# Fitting a minibinder to an Algoriphagus helix-turn-helix protein

The surface this binder covers, on a helix-turn-helix protein from Algoriphagus (possibly one domain of it), spans helices, strands and loops, with hydrophobic side chains set among charged ones. The binder is a 70-residue miniprotein with three helices.

Target sequence: MNRDIFVKIGKIESALHWVEKSQLIDFAHEVNVLFLEEKILFRILEANSFELTVRITQGKPENLPTKSTKELSLVAKNLFGKYFPYHQIQTRAIPYREIPAKEIRPVTIKTRLKEQGISLNQIARETGIPRAQIYDWVQGVEPLNAVTRAMFYYMLK

Starting binder: SEEEKEEKKEIFRLMRMIIKKAKNTEELEEAIIIILEVIEEEGIGITEEEIIEFLISTYKEFEKKEEEEE

A model of the two together, with the target as the first chain:
Amino acid sequence: MNRDIFVKIGKIESALHWVEKSQLIDFAHEVNVLFLEEKILFRILEANSFELTVRITQGKPENLPTKSTKELSLVAKNLFGKYFPYHQIQTRAIPYREIPAKEIRPVTIKTRLKEQGISLNQIARETGIPRAQIYDWVQGVEPLNAVTRAMFYYMLK
Amino acid sequence: SEEEKEEKKEIFRLMRMIIKKAKNTEELEEAIIIILEVIEEEGIGITEEEIIEFLISTYKEFEKKEEEEE
Repeated sequence: MNRDIFVKIGKIESALHWVEKSQLIDFAHEVNVLFLEEKILFRILEANSFELTVRITQGKPENLPTKSTKELSLVAKNLFGKYFPYHQIQTRAIPYREIPAKEIRPVTIKTRLKEQGISLNQIARETGIPRAQIYDWVQGVEPLNAVTRAMFYYMLK
Repeated sequence: SEEEKEEKKEIFRLMRMIIKKAKNTEELEEAIIIILEVIEEEGIGITEEEIIEFLISTYKEFEKKEEEEE
């Protein structure tokens, strides 16, 4: 394919040859709609000639309620069953869970750094951010924006 | 604008760090969701095309890592 139009389905290349060529655009469109409207992502975990195991993960939808595990499994089975009619579709659903990155505060960072034995110099080396800036965030001198809170969440999880 | 360019640089820095830290595709997918939430919360002007290019780059890099482990 000239483009990777199935970017929202990890490892799809191993399975695309089972989809009829006339259906590829429709398949990609439905996947894209699910991503844009409901923040849904897929990944092929295992594939052979008669079975697909598909993971479905949901982020935070802007204007729609989140889906339960059962609802997400149904979405995956309906989508993949339509385009892979000769496969059994096994699903693993990961519903939306609010990410605690929004709860990161300077005291949280300071505590986690101490617990893990991580120095400010190590943070600076890994991120390319000047140590002085990291110090200001840790001391609460400089406010933490959403990007910076996410950074510390991942560095210290 | 200069502010938009700086905000995009911060997002790219975060993406590079997360790719280095993620141990599997489940952690990567969680991270992608967080990045999208950050973009929305901050009101960063990232287009659908830029989001798609981010996803393509992220998944390709991770698939390369998994192939090396297999």

All structures and binding changes here are computed predictions, not measurements. Replacements are always in the binder, and target residues are identified as such.

## 1. Leu14 and Glu63

Alanine in place of Leu14, with glutamine in place of Glu63, is predicted to be deleterious relative to the start. The positions lie in helices 1 and 3, respectively. Neither design docks reliably, so contacts cannot explain the difference.

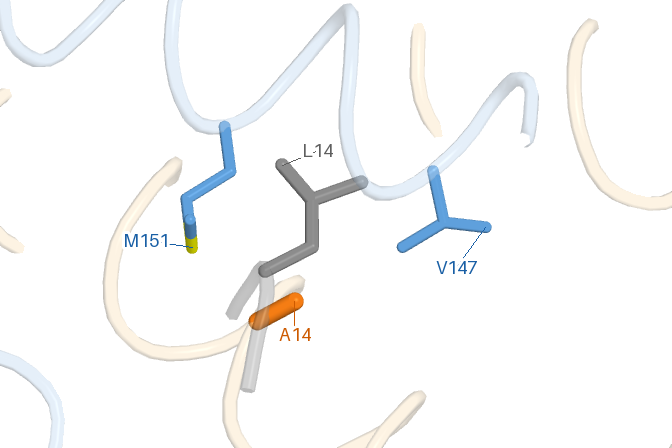
Alanine in place of Leu14, overlaid near target Val147 and Met151, with the old side chain gray, the new one orange and target residues blue. Dashes in these pictures mark polar contacts in a single prediction; a bond that most other predictions lack is treated as absent in the text.

## 2. Glu26 and Glu63

With tyrosine in place of both Glu26 (helix 2) and Glu63, the design underperforms the start in silico. Again there is no trustworthy pose to interpret, and the starting sequence stays.

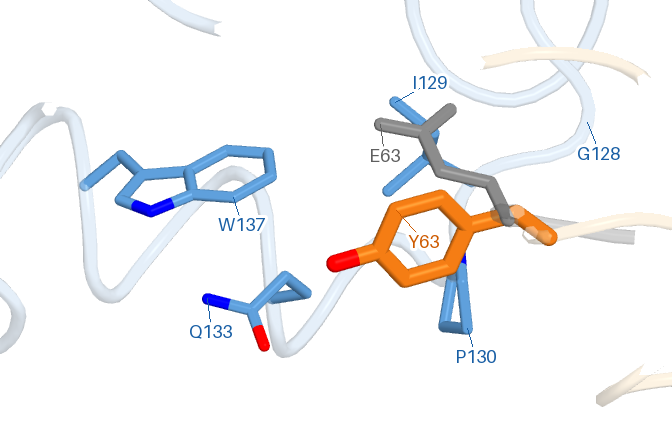
Tyrosine in place of Glu63, overlaid near target Ile129, Pro130 and Trp137.

## 3. Leu14

Glutamine in place of Leu14 increases predicted affinity. The binder now has a well-defined pose, with Gln14 lying against target Ile129, Val147 and Met151 and hydrogen bonding to both the backbone and side chain of target Thr148. Leucine cannot make those bonds, so the amide probably helps fix the binder's position on this largely nonpolar patch. This becomes the best design so far.

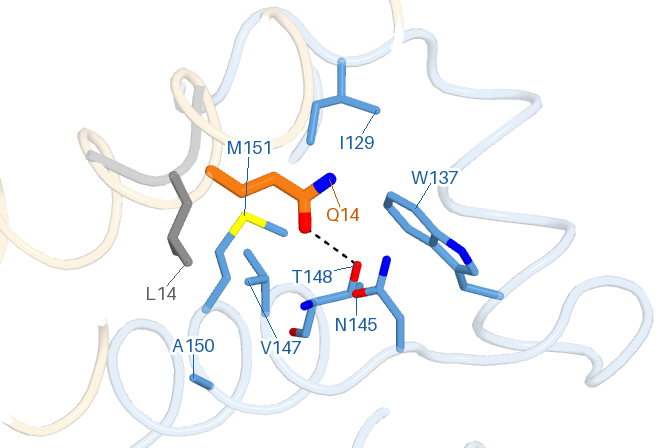
Glutamine in place of Leu14, among target Ile129, Val147, Thr148 and Met151.

## 4. Thr25 and Glu26

Valine in place of Thr25, plus asparagine in place of Glu26, is expected to give a much weaker binder. In the best design so far, Thr25 of helix 2 touches target Arg43 and hydrogen bonds to target Arg55, while Glu26 pairs with target Arg92 and rests on target Ile94. Docking becomes uncertain, perhaps from losing the hydroxyl, the charge or both.

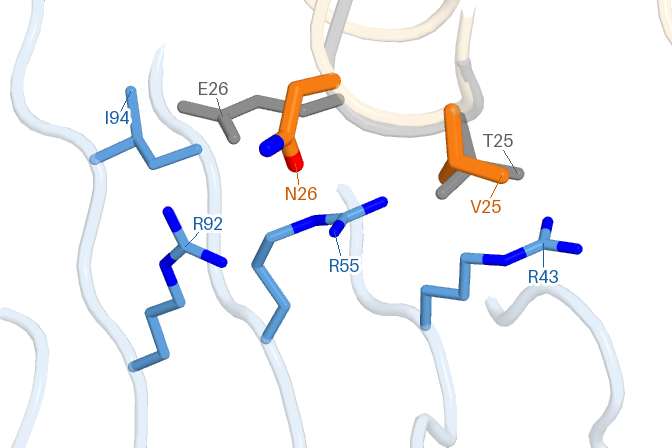
Valine and asparagine in place of Thr25 and Glu26, overlaid near target Arg43, Arg55 and Arg92.

## 5. Glu26 and Glu63

Predicted affinity falls sharply with aspartate in place of Glu26 and leucine in place of Glu63. No dependable pose remains. The shorter acid may struggle to reach target Arg92, but Glu63, which only grazes target Lys11, cannot be ruled out.

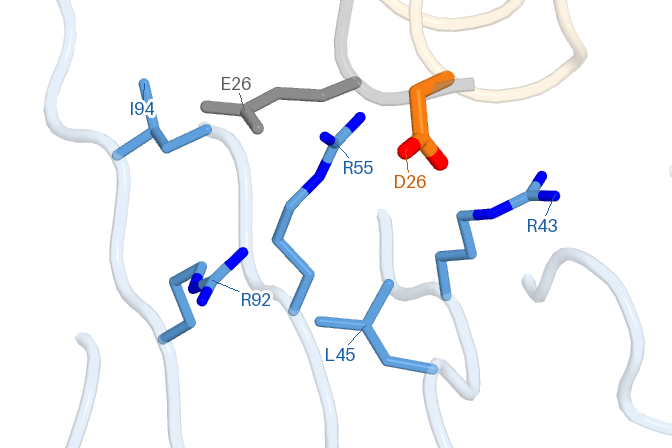
Aspartate in place of Glu26, near target Arg92 and Ile94.

## 6. Glu37 and Leu55

Leucine in place of Glu37 and phenylalanine in place of Leu55 are together predicted to be strongly deleterious. Beforehand, Glu37 (helix 2) lies against target Lys60 and hydrogen bonds to target Tyr96, and Leu55 (helix 3) contacts target Val7. Afterward the placement is unreliable, which could reflect lost polarity or added bulk.

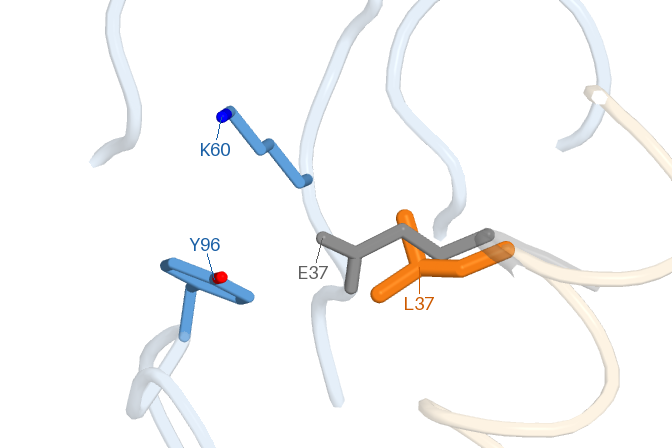
Leucine in place of Glu37, overlaid near target Lys60 and Tyr96.

## 7. Glu29 and Glu40

A design with serine in place of Glu29 and glutamine in place of Glu40 underperforms badly in silico. Both helix 2 acids form salt bridges, Glu29 with the target's Arg43 and Arg55, and Glu40 with its Lys39. Neutralizing them plausibly explains why the binder no longer settles into a clear pose.

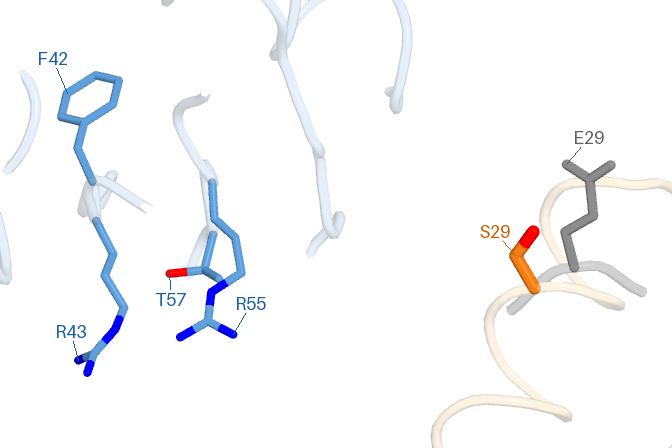
Serine in place of Glu29, near target Arg43 and Arg55.

## 8. Thr25

Glutamate in place of Thr25 decreases predicted affinity. An acid looks attractive beside the target's Arg43 and Arg55, yet the pose becomes uncertain. Threonine's compact shape and hydroxyl may suit this spot better than a long, charged side chain.

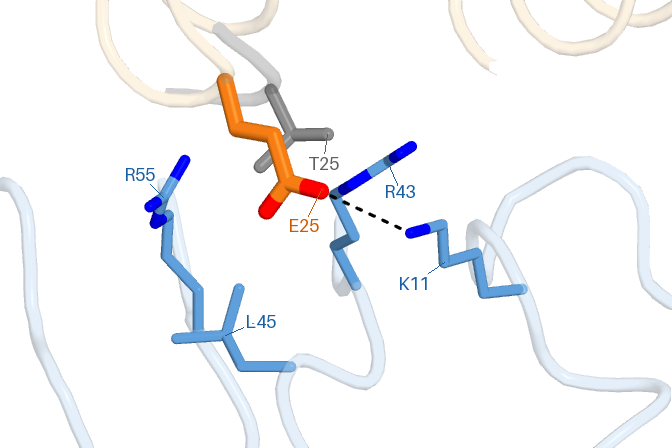
Glutamate in place of Thr25, near target Arg43 and Arg55.

## 9. Glu29 and Glu41

Arginine in place of Glu29, with alanine in place of Glu41, is expected to weaken binding greatly. The first puts a positive charge where an acid meets the target's Arg43 and Arg55, and the second removes helix 2's salt bridge to target Lys102. Repulsion and lost attraction could both contribute to the unreliable docking.

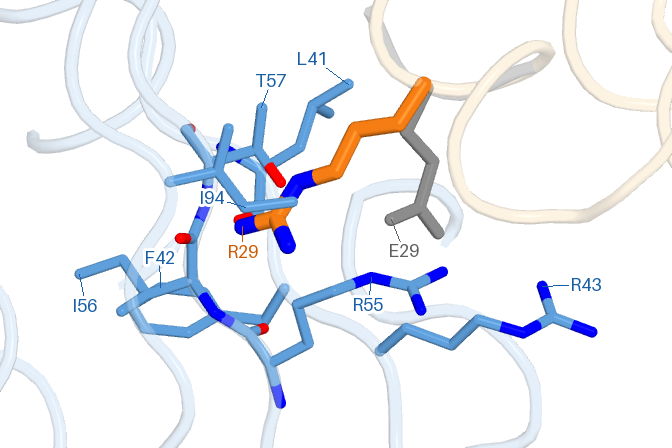
Arginine in place of Glu29, overlaid near target Leu41, Arg43 and Arg55.

## 10. Lys21

Alanine in place of Lys21 is predicted to be neutral. This helix 1 position keeps its contact with target Tyr154 but loses target Met155 and a salt bridge to target Glu126. Ile11 also leaves target Val147, and Glu41 parts from target Lys102. These contacts seem dispensable, perhaps because exposed charges are well satisfied by water. Design 3 remains the best design so far.

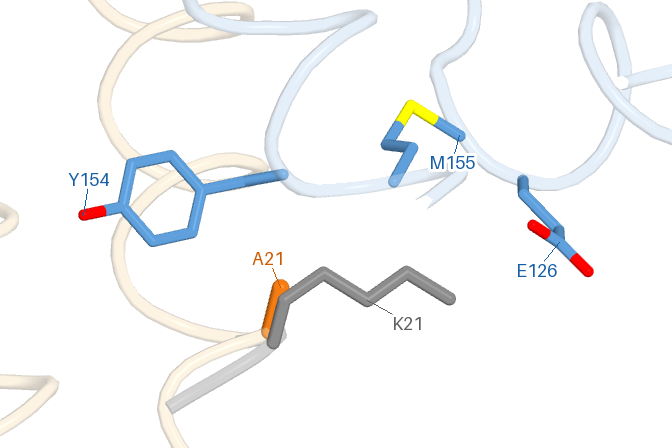
Alanine in place of Lys21, near target Glu126, Tyr154 and Met155.

## 11. Glu48 and Glu53

Glutamine in place of Glu48, together with aspartate in place of Glu53, is predicted to be beneficial. Both are in helix 3. Position 48 stays peripheral, brushing the target's Phe35 and Leu36 instead of its Asn32. Glu53 has no steady partner, whereas Asp53 forms a salt bridge with target Arg3, which Ile56 now also touches. That may outweigh Glu37's lost hydrogen bond to target Tyr96, though neither replacement is tested alone. Both carry forward.

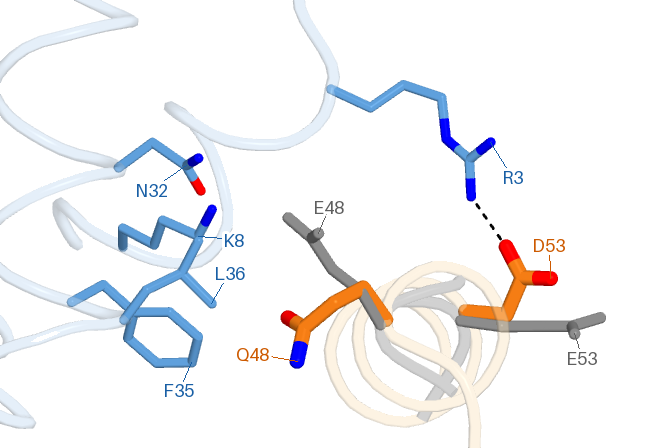
Glutamine and aspartate in place of Glu48 and Glu53, near target Arg3, Phe35 and Leu36.

## 12. Leu36

With tyrosine in place of Leu36, the design is expected to be a weaker binder. Either side chain rests on target Phe35 from helix 2, but the larger ring seems to shift the binder. Glu27, Glu29 and Glu30 gain contacts with the target's Lys157, Leu41 and Tyr154, respectively. These apparently fail to compensate for Asp53 and Ile56 leaving target Arg3, and Glu42 leaving target Asn145.

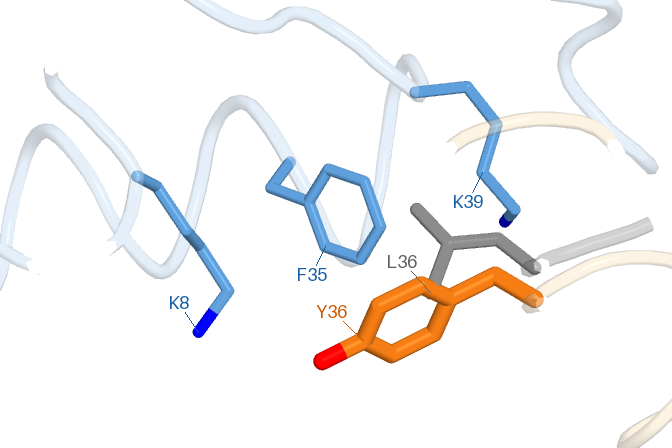
Tyrosine in place of Leu36, near target Phe35 and Lys39.

## 13. Ile33

Leucine in place of Ile33 produces a large increase in predicted affinity. From the middle of helix 2, isoleucine touches the target's Thr57 and Gly59, while leucine also reaches its Lys39, Leu41 and Gln58. Nearby, Glu29 picks up packing with target Leu41 and a salt bridge to target Arg43, and Glu37 regains its bond to target Tyr96. Branching one carbon farther from the backbone likely fits these strands better. Leu33 is kept.

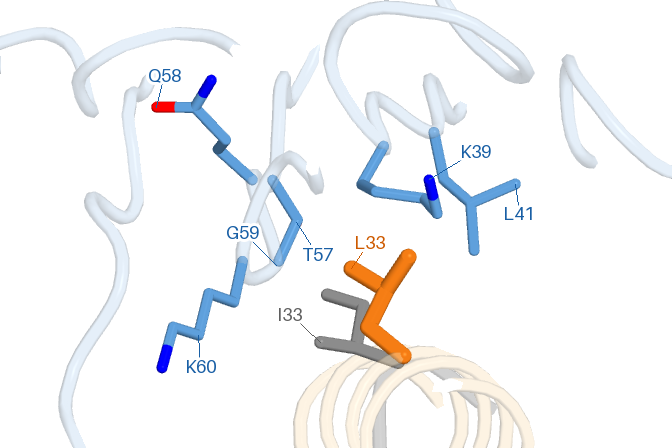
Leucine in place of Ile33, among target Lys39, Leu41, Thr57, Gln58 and Gly59.

## 14. Glu29 and Glu42

Isoleucine in place of Glu29, combined with alanine in place of Glu42, is predicted to be highly deleterious. In the best design so far, Glu29 bridges the target's Arg43 and Arg55, and Glu42 (helix 2) hydrogen bonds to the backbone of target Ala146. Nonpolar side chains can do neither, a likely reason that no convincing pose emerges.

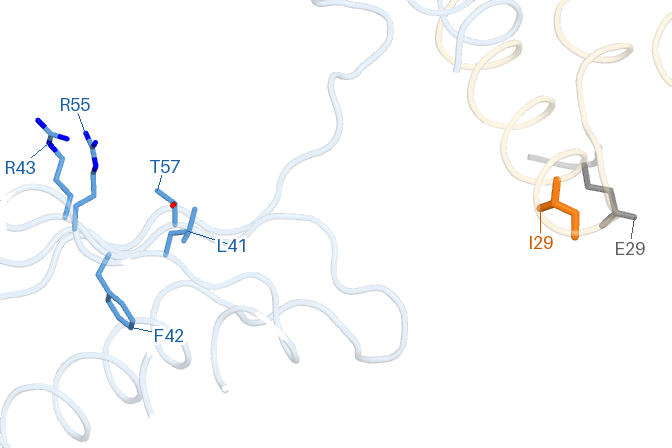
Isoleucine in place of Glu29, near target Leu41, Arg43 and Arg55.

## 15. Leu33

Predicted affinity drops steeply with aspartate in place of Leu33. The binder loses its defined placement. Aspartate probably cannot reproduce leucine's packing around target Leu41 and Thr57, and burying its charge would be costly.

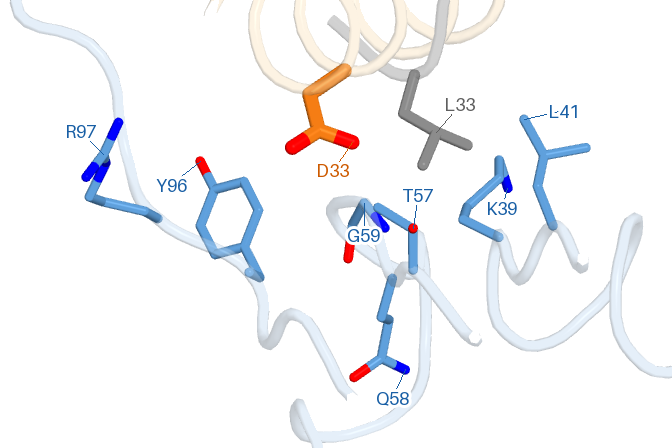
Aspartate in place of Leu33, overlaid near target Leu41, Thr57 and Gly59.

## 16. Val38 and Glu42

Alanine in place of Val38, with aspartate in place of Glu42, outperforms the best design so far in silico. Ala38 keeps valine's contacts with target Ala146 and Val147. Asp42 retains the backbone hydrogen bond to target Ala146 and adds one to target Val147, while Ile34 gains contact with target Tyr154.

Aspartate is well suited to accepting bonds from free backbone NH groups at the start of a helix, and smaller side chains may let helix 2 sit closer. The credit cannot be divided, and both replacements carry forward.

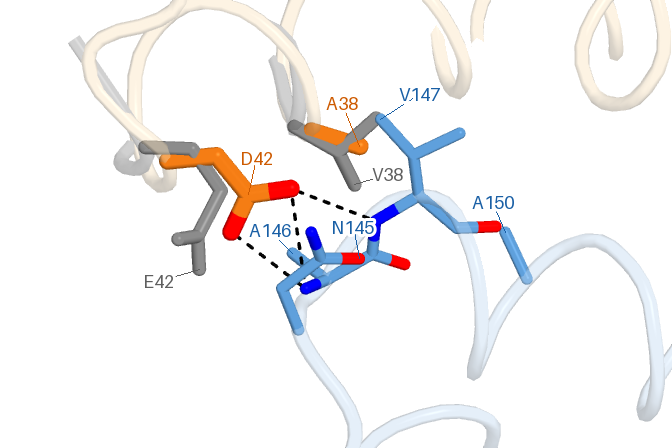
Alanine and aspartate in place of Val38 and Glu42, near target Asn145, Ala146 and Val147.

## 17. Ala38

Leucine in place of Ala38 is expected to weaken binding. It still touches target Ala146 and Val147, but Gln14 loses target Val147 and Ile34 loses target Tyr154. The extra bulk seems to prop the surfaces apart.

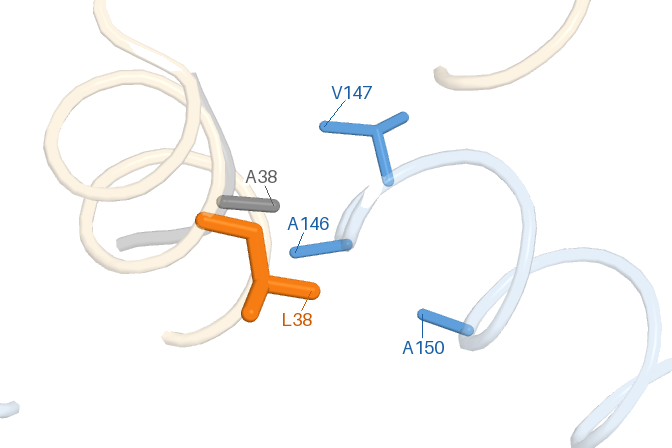
Leucine in place of Ala38, near target Ala146, Val147 and Ala150.

## 18. Lys21 and Leu33

With arginine in place of both Lys21 and Leu33, the design underperforms by a wide margin in silico. Arg21 keeps lysine's contacts. Arg33 hydrogen bonds to target Thr57 but gives up the target's Lys39, Leu41 and Gln58, and Glu29 also loses target Leu41. New contacts from Glu30 and Asp53 do not compensate. Position 33 is the likelier cause, although it is not isolated.

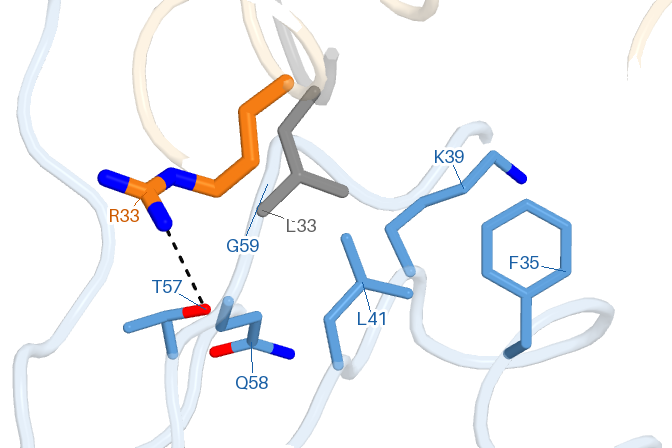
Arginine in place of Leu33, near target Leu41, Thr57 and Gly59.

## 19. Lys20 and Ala38

Leucine in place of both Lys20 and Ala38 is predicted to be severely deleterious. As in design 17, Leu38 keeps its neighbors while Ile34 loses target Tyr154. The larger drop suggests an added cost at position 20 in helix 1, which the contacts hardly explain: lysine only skims target Glu126, and leucine has no consistent partner.

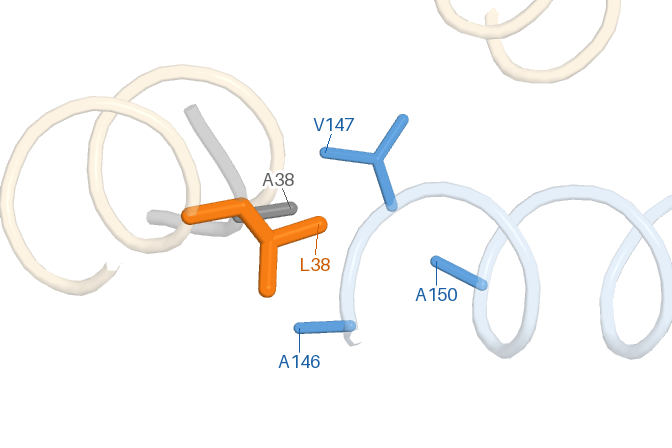
Leucine in place of Ala38, beside target Ala146, Val147 and Ala150.

## The resulting binder

Design 16 is the best overall, with a confidently modelled interface and far higher predicted affinity than the start. It carries Gln14, Leu33, Ala38, Asp42, Gln48 and Asp53.

Final binder: SEEEKEEKKEIFRQMRMIIKKAKNTEELEEAILIILEAIEEDGIGITQEEIIDFLISTYKEFEKKEEEEE

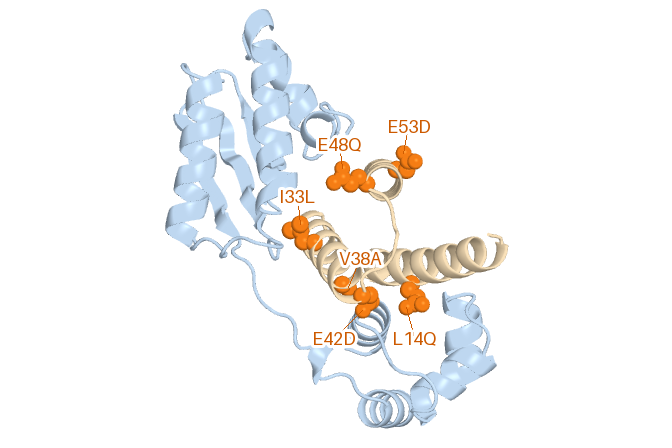
The final complex, with the target pale blue, the binder pale orange and side chains that differ from the start as orange spheres.

## What this target wants

The predictions most clearly favor glutamine at binder position 14, bonding to target Thr148 amid nonpolar neighbors, and leucine at 33, fitting against target Leu41 and Thr57 through Gly59. Each is supported by a single replacement.

They also favor threonine at 25 and glutamate at 29 facing target Arg43 and Arg55, and a small residue at 38 with aspartate at 42 beside target Ala146 and Val147. Keeping Glu26, Glu37 and Glu40 looks sensible too, although the evidence for all these acids comes from paired replacements. Gln48 and Asp53 are favored as a pair, but the bridge to target Arg3 is absent from the final model.

Hydrophobic contacts complete the modelled interface: Met17 and Ile18 cover target Met151, while Ile52, Leu55, Ile56 and Tyr59 meet the target's Ile5, Phe6, Ile9 and Phe35. Most of these binder positions are untested.

The predictions argue against charge at 33, extra bulk at 36 or 38, glutamate at 25, and removing or reversing the negative charges that helix 2 presents to the target's basic residues.